The target is arsenate reductase (glutaredoxin) from Bacteroidota.

Target sequence: MITIYHNNRCSKSRSGLEIVENSGKPFEVKKYLEDVPSEEELKNIISLLKIEPIELVRKNEVIWKENYKGKVLSDAEIISAMIQNPKLIERPIVVNGNQAIIGRPQEKILEIL

Starting nanobody, numbered sequentially rather than by an antibody scheme: QVQLVESGGGLVQAGGSLRLSCAASGYTSSISFMGWYRQAPGKERELVAGIEVRDGSTYYADSVKGRFTISRDNAKNTVYLQMNSLKPEDTAVYYCAALVYLTSWYLYWGQGTQVTVSS

In silico complex, binder last:
């Protein structure tokens, strides 16, 4: 089962959704701005992505620059920031079984389809 | 629309080599990625190797690194998969795939070609 974490106002997220839609595989869409991932779900996604939590953060967001930039933050604090401010979460994220990828560029999604 | 035609599959003994070809036709100028997936019986289809058209970046699944090489002839819109040091575990149907942008992003598939590696 493929899950895409999607924001329709983001062109890369729309491209990712199109790739998943047109792959012919079953999938579900999570609009993570409306249905915010739990801490446990986000930790699992980060683990599947094989990245550090800070790598999932959209650092150019005003929320990040005003409240977090320049601070020494633990992984738990970074994850909490993204849960409290889901706009901070980089997108799209595609999960397929025990694999995940950030669809930037969108062609990378093909590595886990 | 894009059409993909694979060739080069067959039966080979372990340690042998095969070269797969996939020729694309149709709206080929809009292809952004071409690659090879494989599906063994009872398993999910997996990307084996891929090449991004724009910058030539390649991807290889860990199980084939160092043994398989993907290449592309841009003038012919053809990709090749050179498969060396073949193992029985490489036995699968191999599918060519192309990612295309027209008005949406589409993933096109070939018919598949059987590769069988005997011990």
């Amino acid at each position: 089962m493929i899950t895409i974490y999607h924001n329709n106002r983001c062109s890369k997220s729309r491209s990712g959704l199109e790739i998943v839609e047109n792959s012919g595989k079953p999938f579900e869409v999570k609009k993570y701005l409306e249905d915010v991932p739990s801490e446990e779900e986000l930790k699992n996604i980060i683990s599947l992505l094989k990245i550090e939590p800070i790598e999932l953060v959209r650092k150019n967001e005003v929320i990040w620059k005003e409240n977090y930039k320049g601070k020494v933050l633990s992984d738990a604090e970074i994850i909490s920031a993204m849960i409290q401010n889901p706009k901070l979460i980089e997108r799209p994220i595609v999960v397929n079984g025990n694999q995940a990828i950030i669809g930037r560029p969108q062609e990378k999604i093909l590595e886990i389809l | 629309q894009v059409q993909l035609v694979e060739s080069g599959g067959g039966l080979v003994q372990a340690g042998g080599s095969l070269r797969l070809s996939c020729a694309a036709s149709g709206y080929t100028s809009s292809i952004s990625f071409m690659g090879w997936y494989r599906q063994a019986p009872g398993k999910e289809r997996e990307l084996v190797a891929g090449i991004e058209v724009r910058d030539g970046s390649t991807y290889y699944a860990d199980s084939v690194k160092g043994r398989f090489t993907i290449s592309r002839d841009n003038a012919k819109n053809t990709v090749y998969l050179q498969m060396n040091s073949l193992k029985p575990e490489d036995t699968a149907v191999y599918y060519c795939a192309a990612l295309v942008y027209l008005t949406s992003w589409y993933l096109y598939w070939g018919q598949g070609t059987q590769v069988t590696v005997s011990s």

All structures and binding effects here are computed estimates that only experiments could confirm.

The F33L/T103N mutant is set against the starting design, and its predicted binding is far inferior. In the nanobody's CDR1, Phe33 lies against the target's Glu107 and Leu110, while Thr103 in CDR3 only grazes target Glu18. With leucine and asparagine in their places, no reliable complex emerges. Losing the aromatic ring is the likelier cause, although the two effects cannot be separated. The starting design remains the running best.

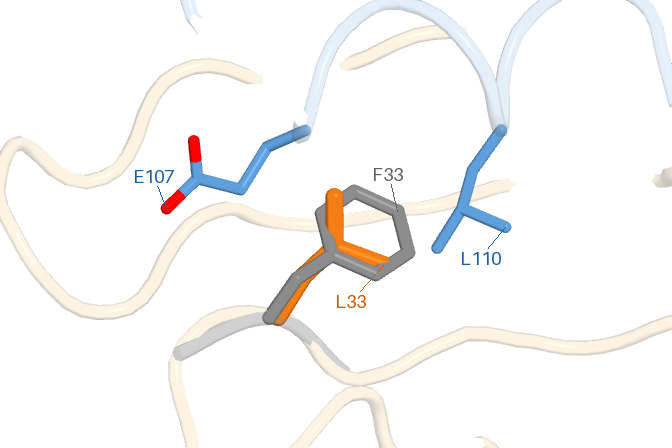
F33L is shown with the old side chain in gray, the new one in orange, and target Glu107 and Leu110 in blue. In every panel, a dashed line is a polar contact in that particular model; the text follows the consensus of the predictions, so the two can differ.

With S104Y/W105S, the nanobody is predicted to bind more loosely. In CDR3, Ser104 hardly reaches the target, but Trp105 covers target Ser15, Glu18, Ile19 and Gln106, hydrogen-bonds to Ser15, and makes backbone hydrogen bonds with Glu18 and Asn22. Serine cannot fill the space of an indole ring, which may explain why this mutant's placement is uncertain.

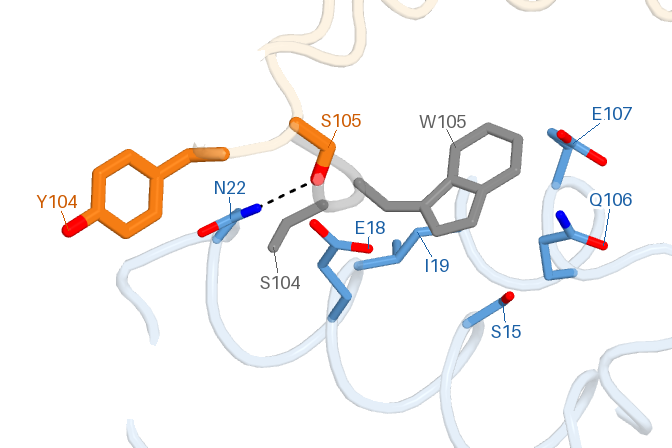
S104Y/W105S is shown with target Ser15, Glu18, Ile19, Asn22 and Gln106.

Incorporating L107R is predicted to reduce affinity sharply. The nanobody's Leu107, in CDR3, rests on target Leu110, whereas the arginine mutant has no dependable binding mode. A charged group probably pays too much for shedding its water at this hydrophobic contact.

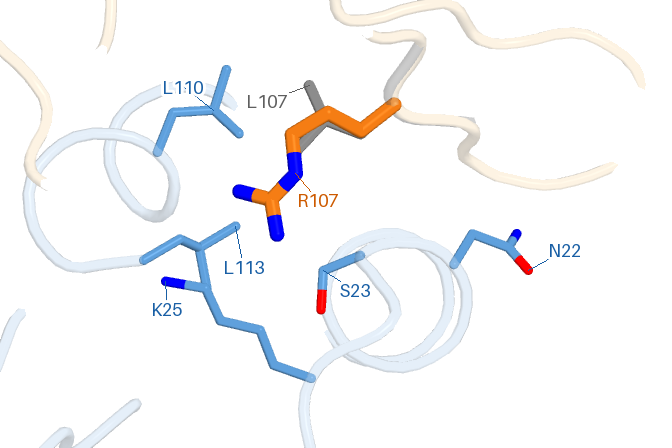
L107R is overlaid on the earlier pose, near target Asn22, Ser23, Lys25, Leu110 and Leu113.

F33I is expected to weaken the complex greatly. This single substitution removes the ring that meets target Glu107 and Leu110, and the nanobody can no longer be placed with confidence. Isoleucine is also hydrophobic, so the site seems to need the breadth or flatness of an aromatic side chain.

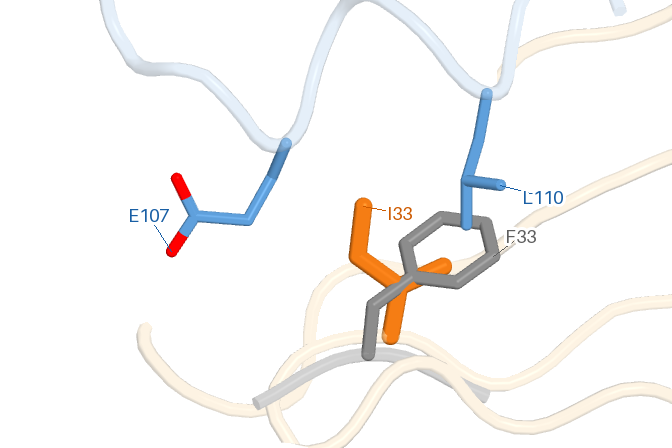
F33I is shown beside target Glu107 and Leu110.

If F33L/Y59N/L99M is engineered into the nanobody, it becomes a much looser partner in the prediction. In the running best, Tyr59 of CDR2 touches target Glu111, and Leu99 of CDR3 spans target Ile19, Glu107 and Leu110. The mutant gives no trustworthy pose. Removing the Phe33 ring might suffice to explain this, though the other substitutions could contribute.

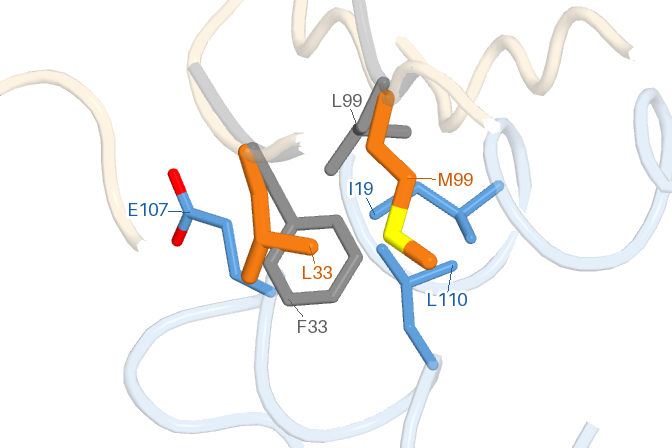
F33L and L99M are overlaid on the earlier pose, with target Ile19, Glu107 and Leu110.

The F33L/L99F/W105M mutant is modelled as associating far less readily than the running best. It strips the rings from nanobody positions 33 and 105 and adds one at 99, where leucine meets target Ile19, Glu107 and Leu110. No convincing complex results, suggesting that an aromatic group at 99 cannot make up for those lost.

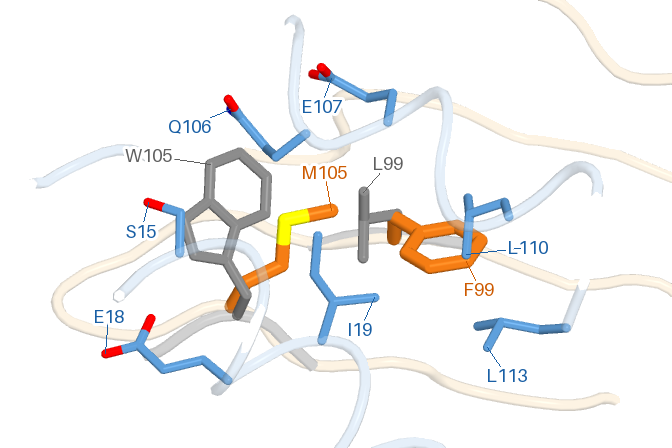
L99F and W105M are overlaid on the earlier pose, near target Ser15, Glu18, Ile19, Glu107 and Leu110.

Set against the running best, the L99R mutant has far poorer computed binding. The leucine's contacts with target Ile19, Glu107 and Leu110 give way to an uncertain pose. A nearby glutamate might seem to invite arginine, but the two hydrophobic neighbours apparently matter more.

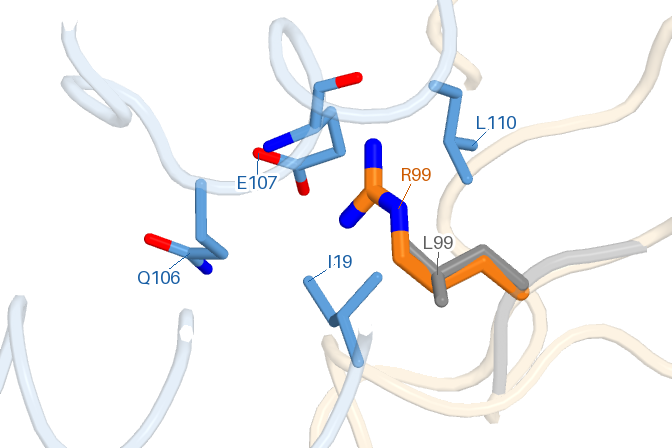
L99R is overlaid on the earlier pose, among target Ile19, Gln106, Glu107 and Leu110.

As for Y59N alone, it is predicted to bind about as well as the running best. Asparagine leans on target Glu111 as tyrosine does, so this ring appears dispensable. That points to the other two substitutions as the trouble in F33L/Y59N/L99M. The starting design is still the running best.

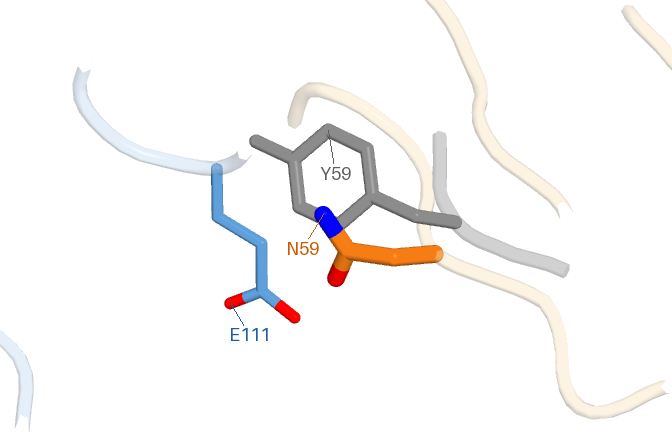
Y59N is shown next to target Glu111.

Incorporating S104R/W105Y is predicted to boost affinity. Where Ser104 only brushes target Glu18 and Asn22, the longer, positively charged Arg104 forms a salt bridge with target Glu21. Tyr105 keeps an aromatic face on target Ser15, Glu18 and Ile19 and a backbone hydrogen bond with Asn22, but gives up the bonds to Ser15 and Glu18 and the contact with Gln106.

The nanobody also shifts. Its framework Tyr37 moves its hydrogen bond from the backbone of target Leu110 to that of Glu107, while its Ser32 loses a hydrogen bond to Glu107 and its Phe33 leaves Leu110. The salt bridge is a plausible source of the gain, but neither substitution is tested alone. Both are carried forward in the new running best.

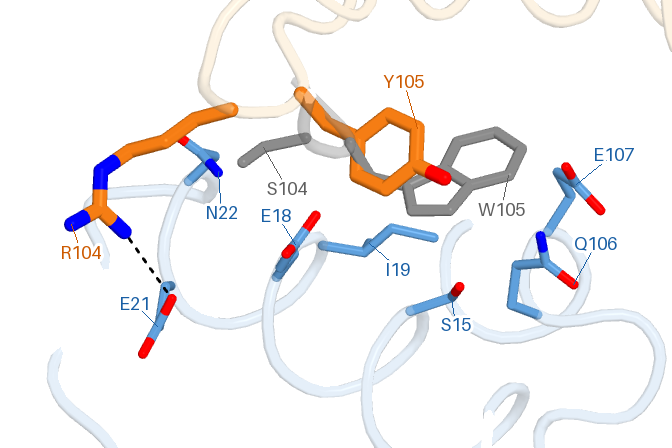
S104R/W105Y is shown with target Ser15, Glu18, Ile19, Glu21 and Asn22.

Y101I/Y105F/L107M is expected to weaken the complex. Within CDR3, Ile101 loses the tyrosine's faint touch on target Glu18, Phe105 retains the contacts of Tyr105, and Met107 still meets target Leu110. These nearly unchanged contacts do not explain the decline, and the mutant is dropped.

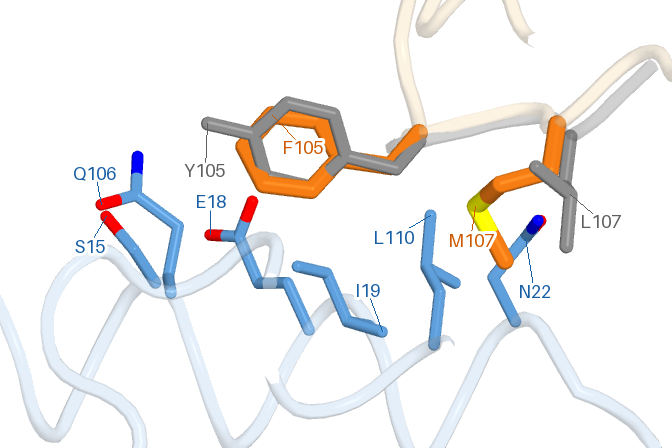
Y105F and L107M are shown with target Ser15, Glu18, Ile19, Asn22 and Leu110.

With F33L/E52Q/Y101N built in, the nanobody is predicted to be a far looser partner. Its CDR2 residue Glu52 sits close to the like-charged target Glu107, so a neutral glutamine should ease repulsion, and its Tyr101 has little contact to lose. Yet no reliable pose is found. The loss of the Phe33 ring from target Glu107 is again the main suspect, and could mask any benefit at 52.

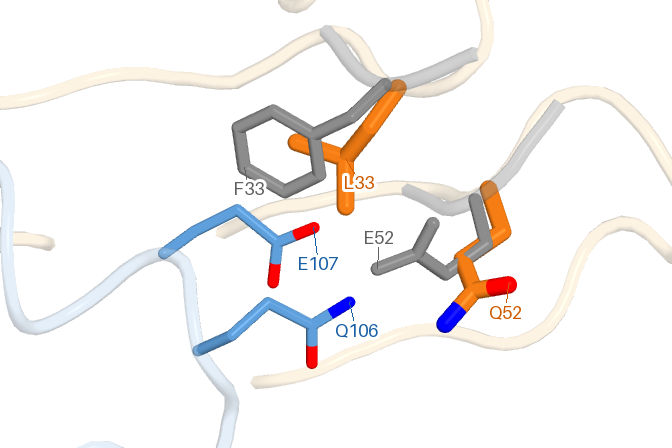
F33L and E52Q are overlaid on the earlier pose, beside target Gln106 and Glu107.

The L107I mutant is modelled as associating more readily than the running best. Both isomers rest on target Leu110, so the contacts offer no clear reason. Branching closer to the backbone may fit this surface better or steady CDR3. Ile107 joins Arg104 and Tyr105 in the running best.

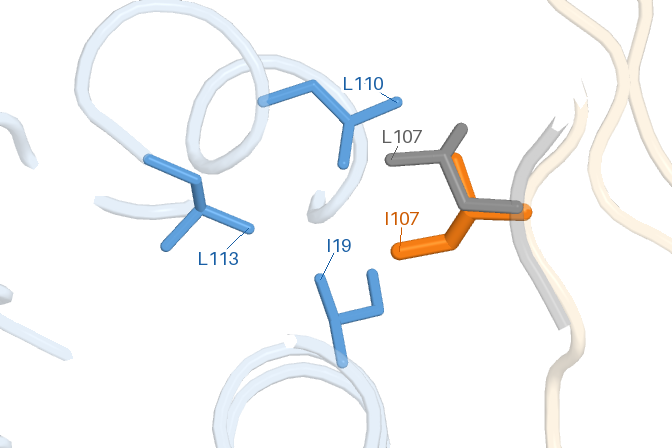
L107I is shown with target Ile19, Leu110 and Leu113.

Compared with this running best, E52T/I107V shows inferior predicted binding. Thr52 removes the negative charge near target Glu107 but scarcely touches that residue, while Val107 contacts target Ser23 as well as Leu110. The pose shifts, restoring the starting hydrogen bonds of nanobody Ser32 and Tyr37, but framework Glu44 and Arg45 lose their contacts with target Gln99 and Leu110, respectively. The smaller side chains may fill the interface less well, and neither is kept.

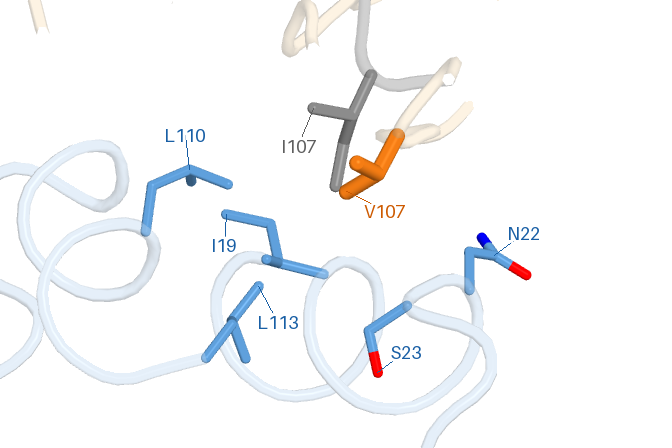
I107V is shown with target Ile19, Asn22, Ser23, Leu110 and Leu113.

Y59V/L99M is expected to weaken the complex severely. Val59 touches target Pro105, as Tyr59 does in the running best. Met99 reaches target Ile19, Glu107 and Leu110, whereas Leu99 in the current pose meets only Glu107. The contacts therefore do not account for the loss. Methionine's flexibility or valine's branching could be costly, and touching more residues need not mean a better fit.

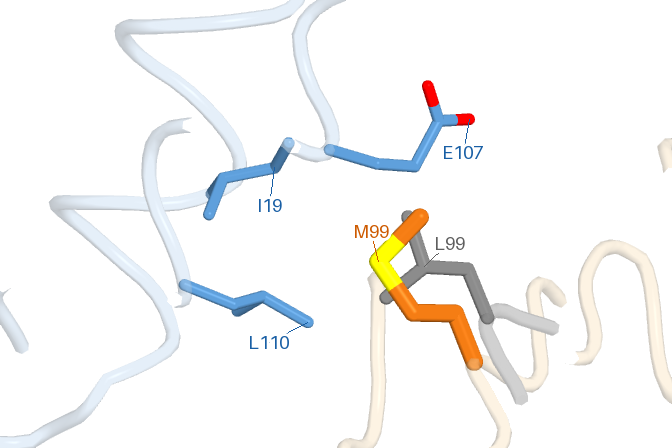
L99M is shown among target Ile19, Glu107 and Leu110.

If F33W/E52I/Y59M is engineered in, the target is predicted to gain a tighter partner. The larger ring of Trp33 covers target Leu110 as well as Glu107. Ile52 replaces a repelling charge with a nonpolar surface against Glu107, and Met59 lies on target Glu111 instead of Pro105. The pose shifts so that nanobody Ser32 again hydrogen-bonds to Glu107, and Tyr37 to the Leu110 backbone.

Those two bonds also return with E52T/I107V, so they alone are unlikely to explain the gain. Fuller packing around target Glu107, with less repulsion, is a reasonable reading, although no single substitution can be credited. All three enter the running best.

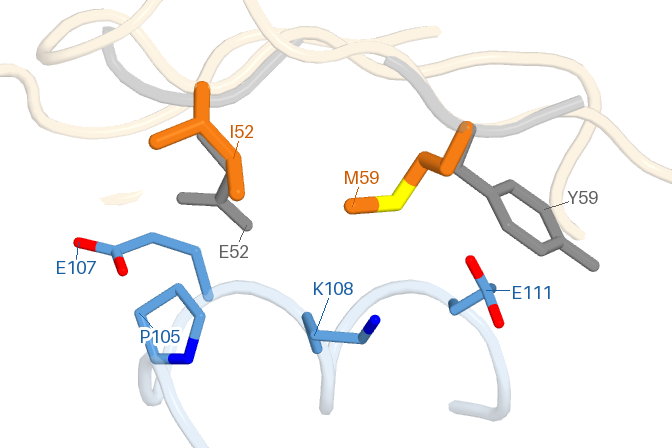
E52I and Y59M are shown with the old binder overlaid on the new pose, near target Pro105, Glu107, Lys108 and Glu111.

With S32T/M59Y, this nanobody is predicted to bind more loosely. Thr32 keeps the serine's hydrogen bond and packing with target Glu107, and Tyr59 meets target Glu111 as methionine does. The contacts leave the result unexplained, though extra bulk at either site may be unwelcome. Ser32 and Met59 stay.

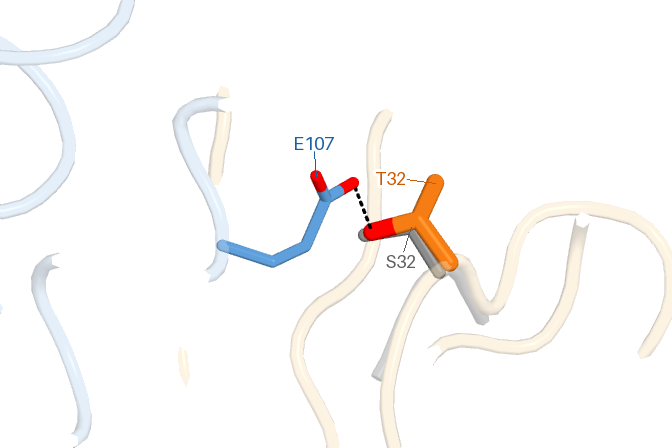
S32T is shown beside target Glu107.

Incorporating R54K/L99Y/Y101R is predicted to cut affinity steeply. In CDR2, Lys54 loses the arginine's glancing contact with target Pro105 and Glu107. Tyr99 keeps target Ile19 and Leu110 but loses Glu107, and Arg101 merely skims target Gln106, replacing a tyrosine with no stable contact. Despite added packing by nanobody Ile52 and Met59, the Tyr37 hydrogen bond and the Arg104 salt bridge both disappear. A bulky ring at 99 may be disturbing the wider interface, though it is not tested alone.

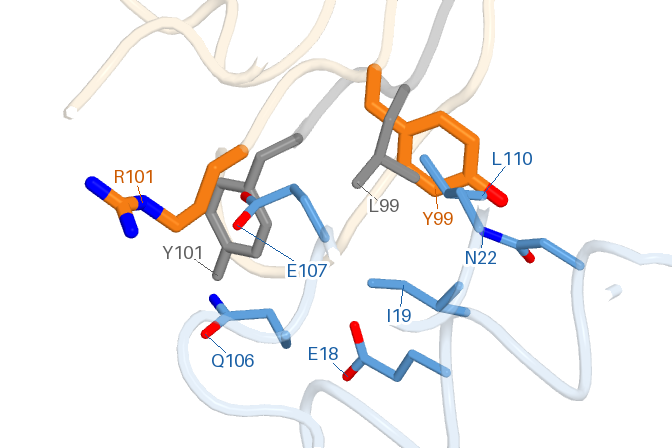
L99Y and Y101R are shown with target Glu18, Ile19, Gln106, Glu107 and Leu110.

The Y105R mutant is modelled as associating less readily than the running best. In that design, Tyr105 lies against target Ser15, Ile19 and Gln106 and hydrogen-bonds to Gln106. Arginine gains a salt bridge with target Glu18, a hydrogen bond to Ser15 and a backbone bond with Asn22, but loses Gln106. The added polar contacts apparently do not repay the loss of a rigid, well-seated ring, so Tyr105 stays.

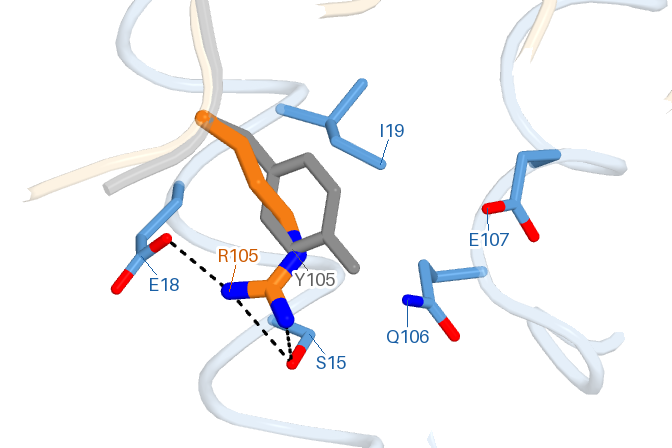
Y105R is shown with target Ser15, Glu18, Ile19, Gln106 and Glu107.

The best design overall carries F33W/E52I/Y59M/S104R/W105Y/L107I. Its predicted binding is far better than that of the starting design, and its interface is modelled with confidence.

Final sequence: QVQLVESGGGLVQAGGSLRLSCAASGYTSSISWMGWYRQAPGKERELVAGIIVRDGSTMYADSVKGRFTISRDNAKNTVYLQMNSLKPEDTAVYYCAALVYLTRYYIYWGQGTQVTVSS

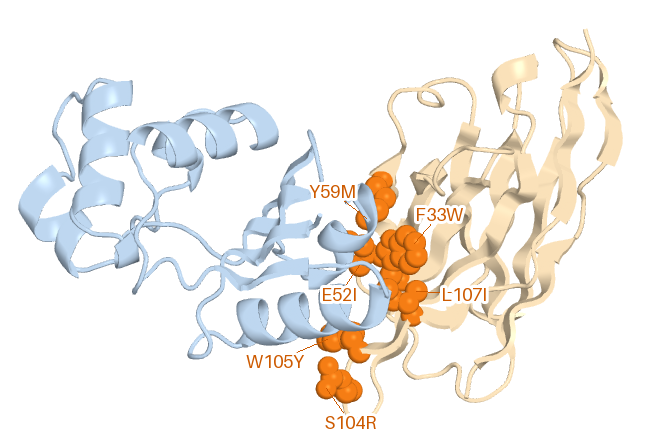
The final complex is shown with the target in pale blue, the nanobody in pale orange, and the side chains that differ from the start as orange spheres.

The predictions favor a binder that covers the target's helical patch around Ile19, Glu107 and Leu110 with closely fitting nonpolar side chains. On the nanobody, that means an aromatic residue at 33, leucine at 99 and isoleucine at 107. Tryptophan at 33 does well together with isoleucine at 52, against target Glu107, and methionine at the more tolerant position 59, which joins framework Leu47 on target Glu111. Nanobody position 105 favors a ring across target Ser15 and Ile19, with tyrosine in the best design.

Polar contacts surround this core: nanobody Arg104 pairs with target Glu21, Ser32 hydrogen-bonds to target Glu107, and Tyr37 to the backbone of target Leu110. The predictions disfavor aliphatic residues at 33 and arginine at 99, 105 or 107, and every mutant that replaces Leu99 fares much worse. Although this surface is rich in glutamate, positive charge appears useful where it can reach a carboxylate without displacing hydrophobic packing.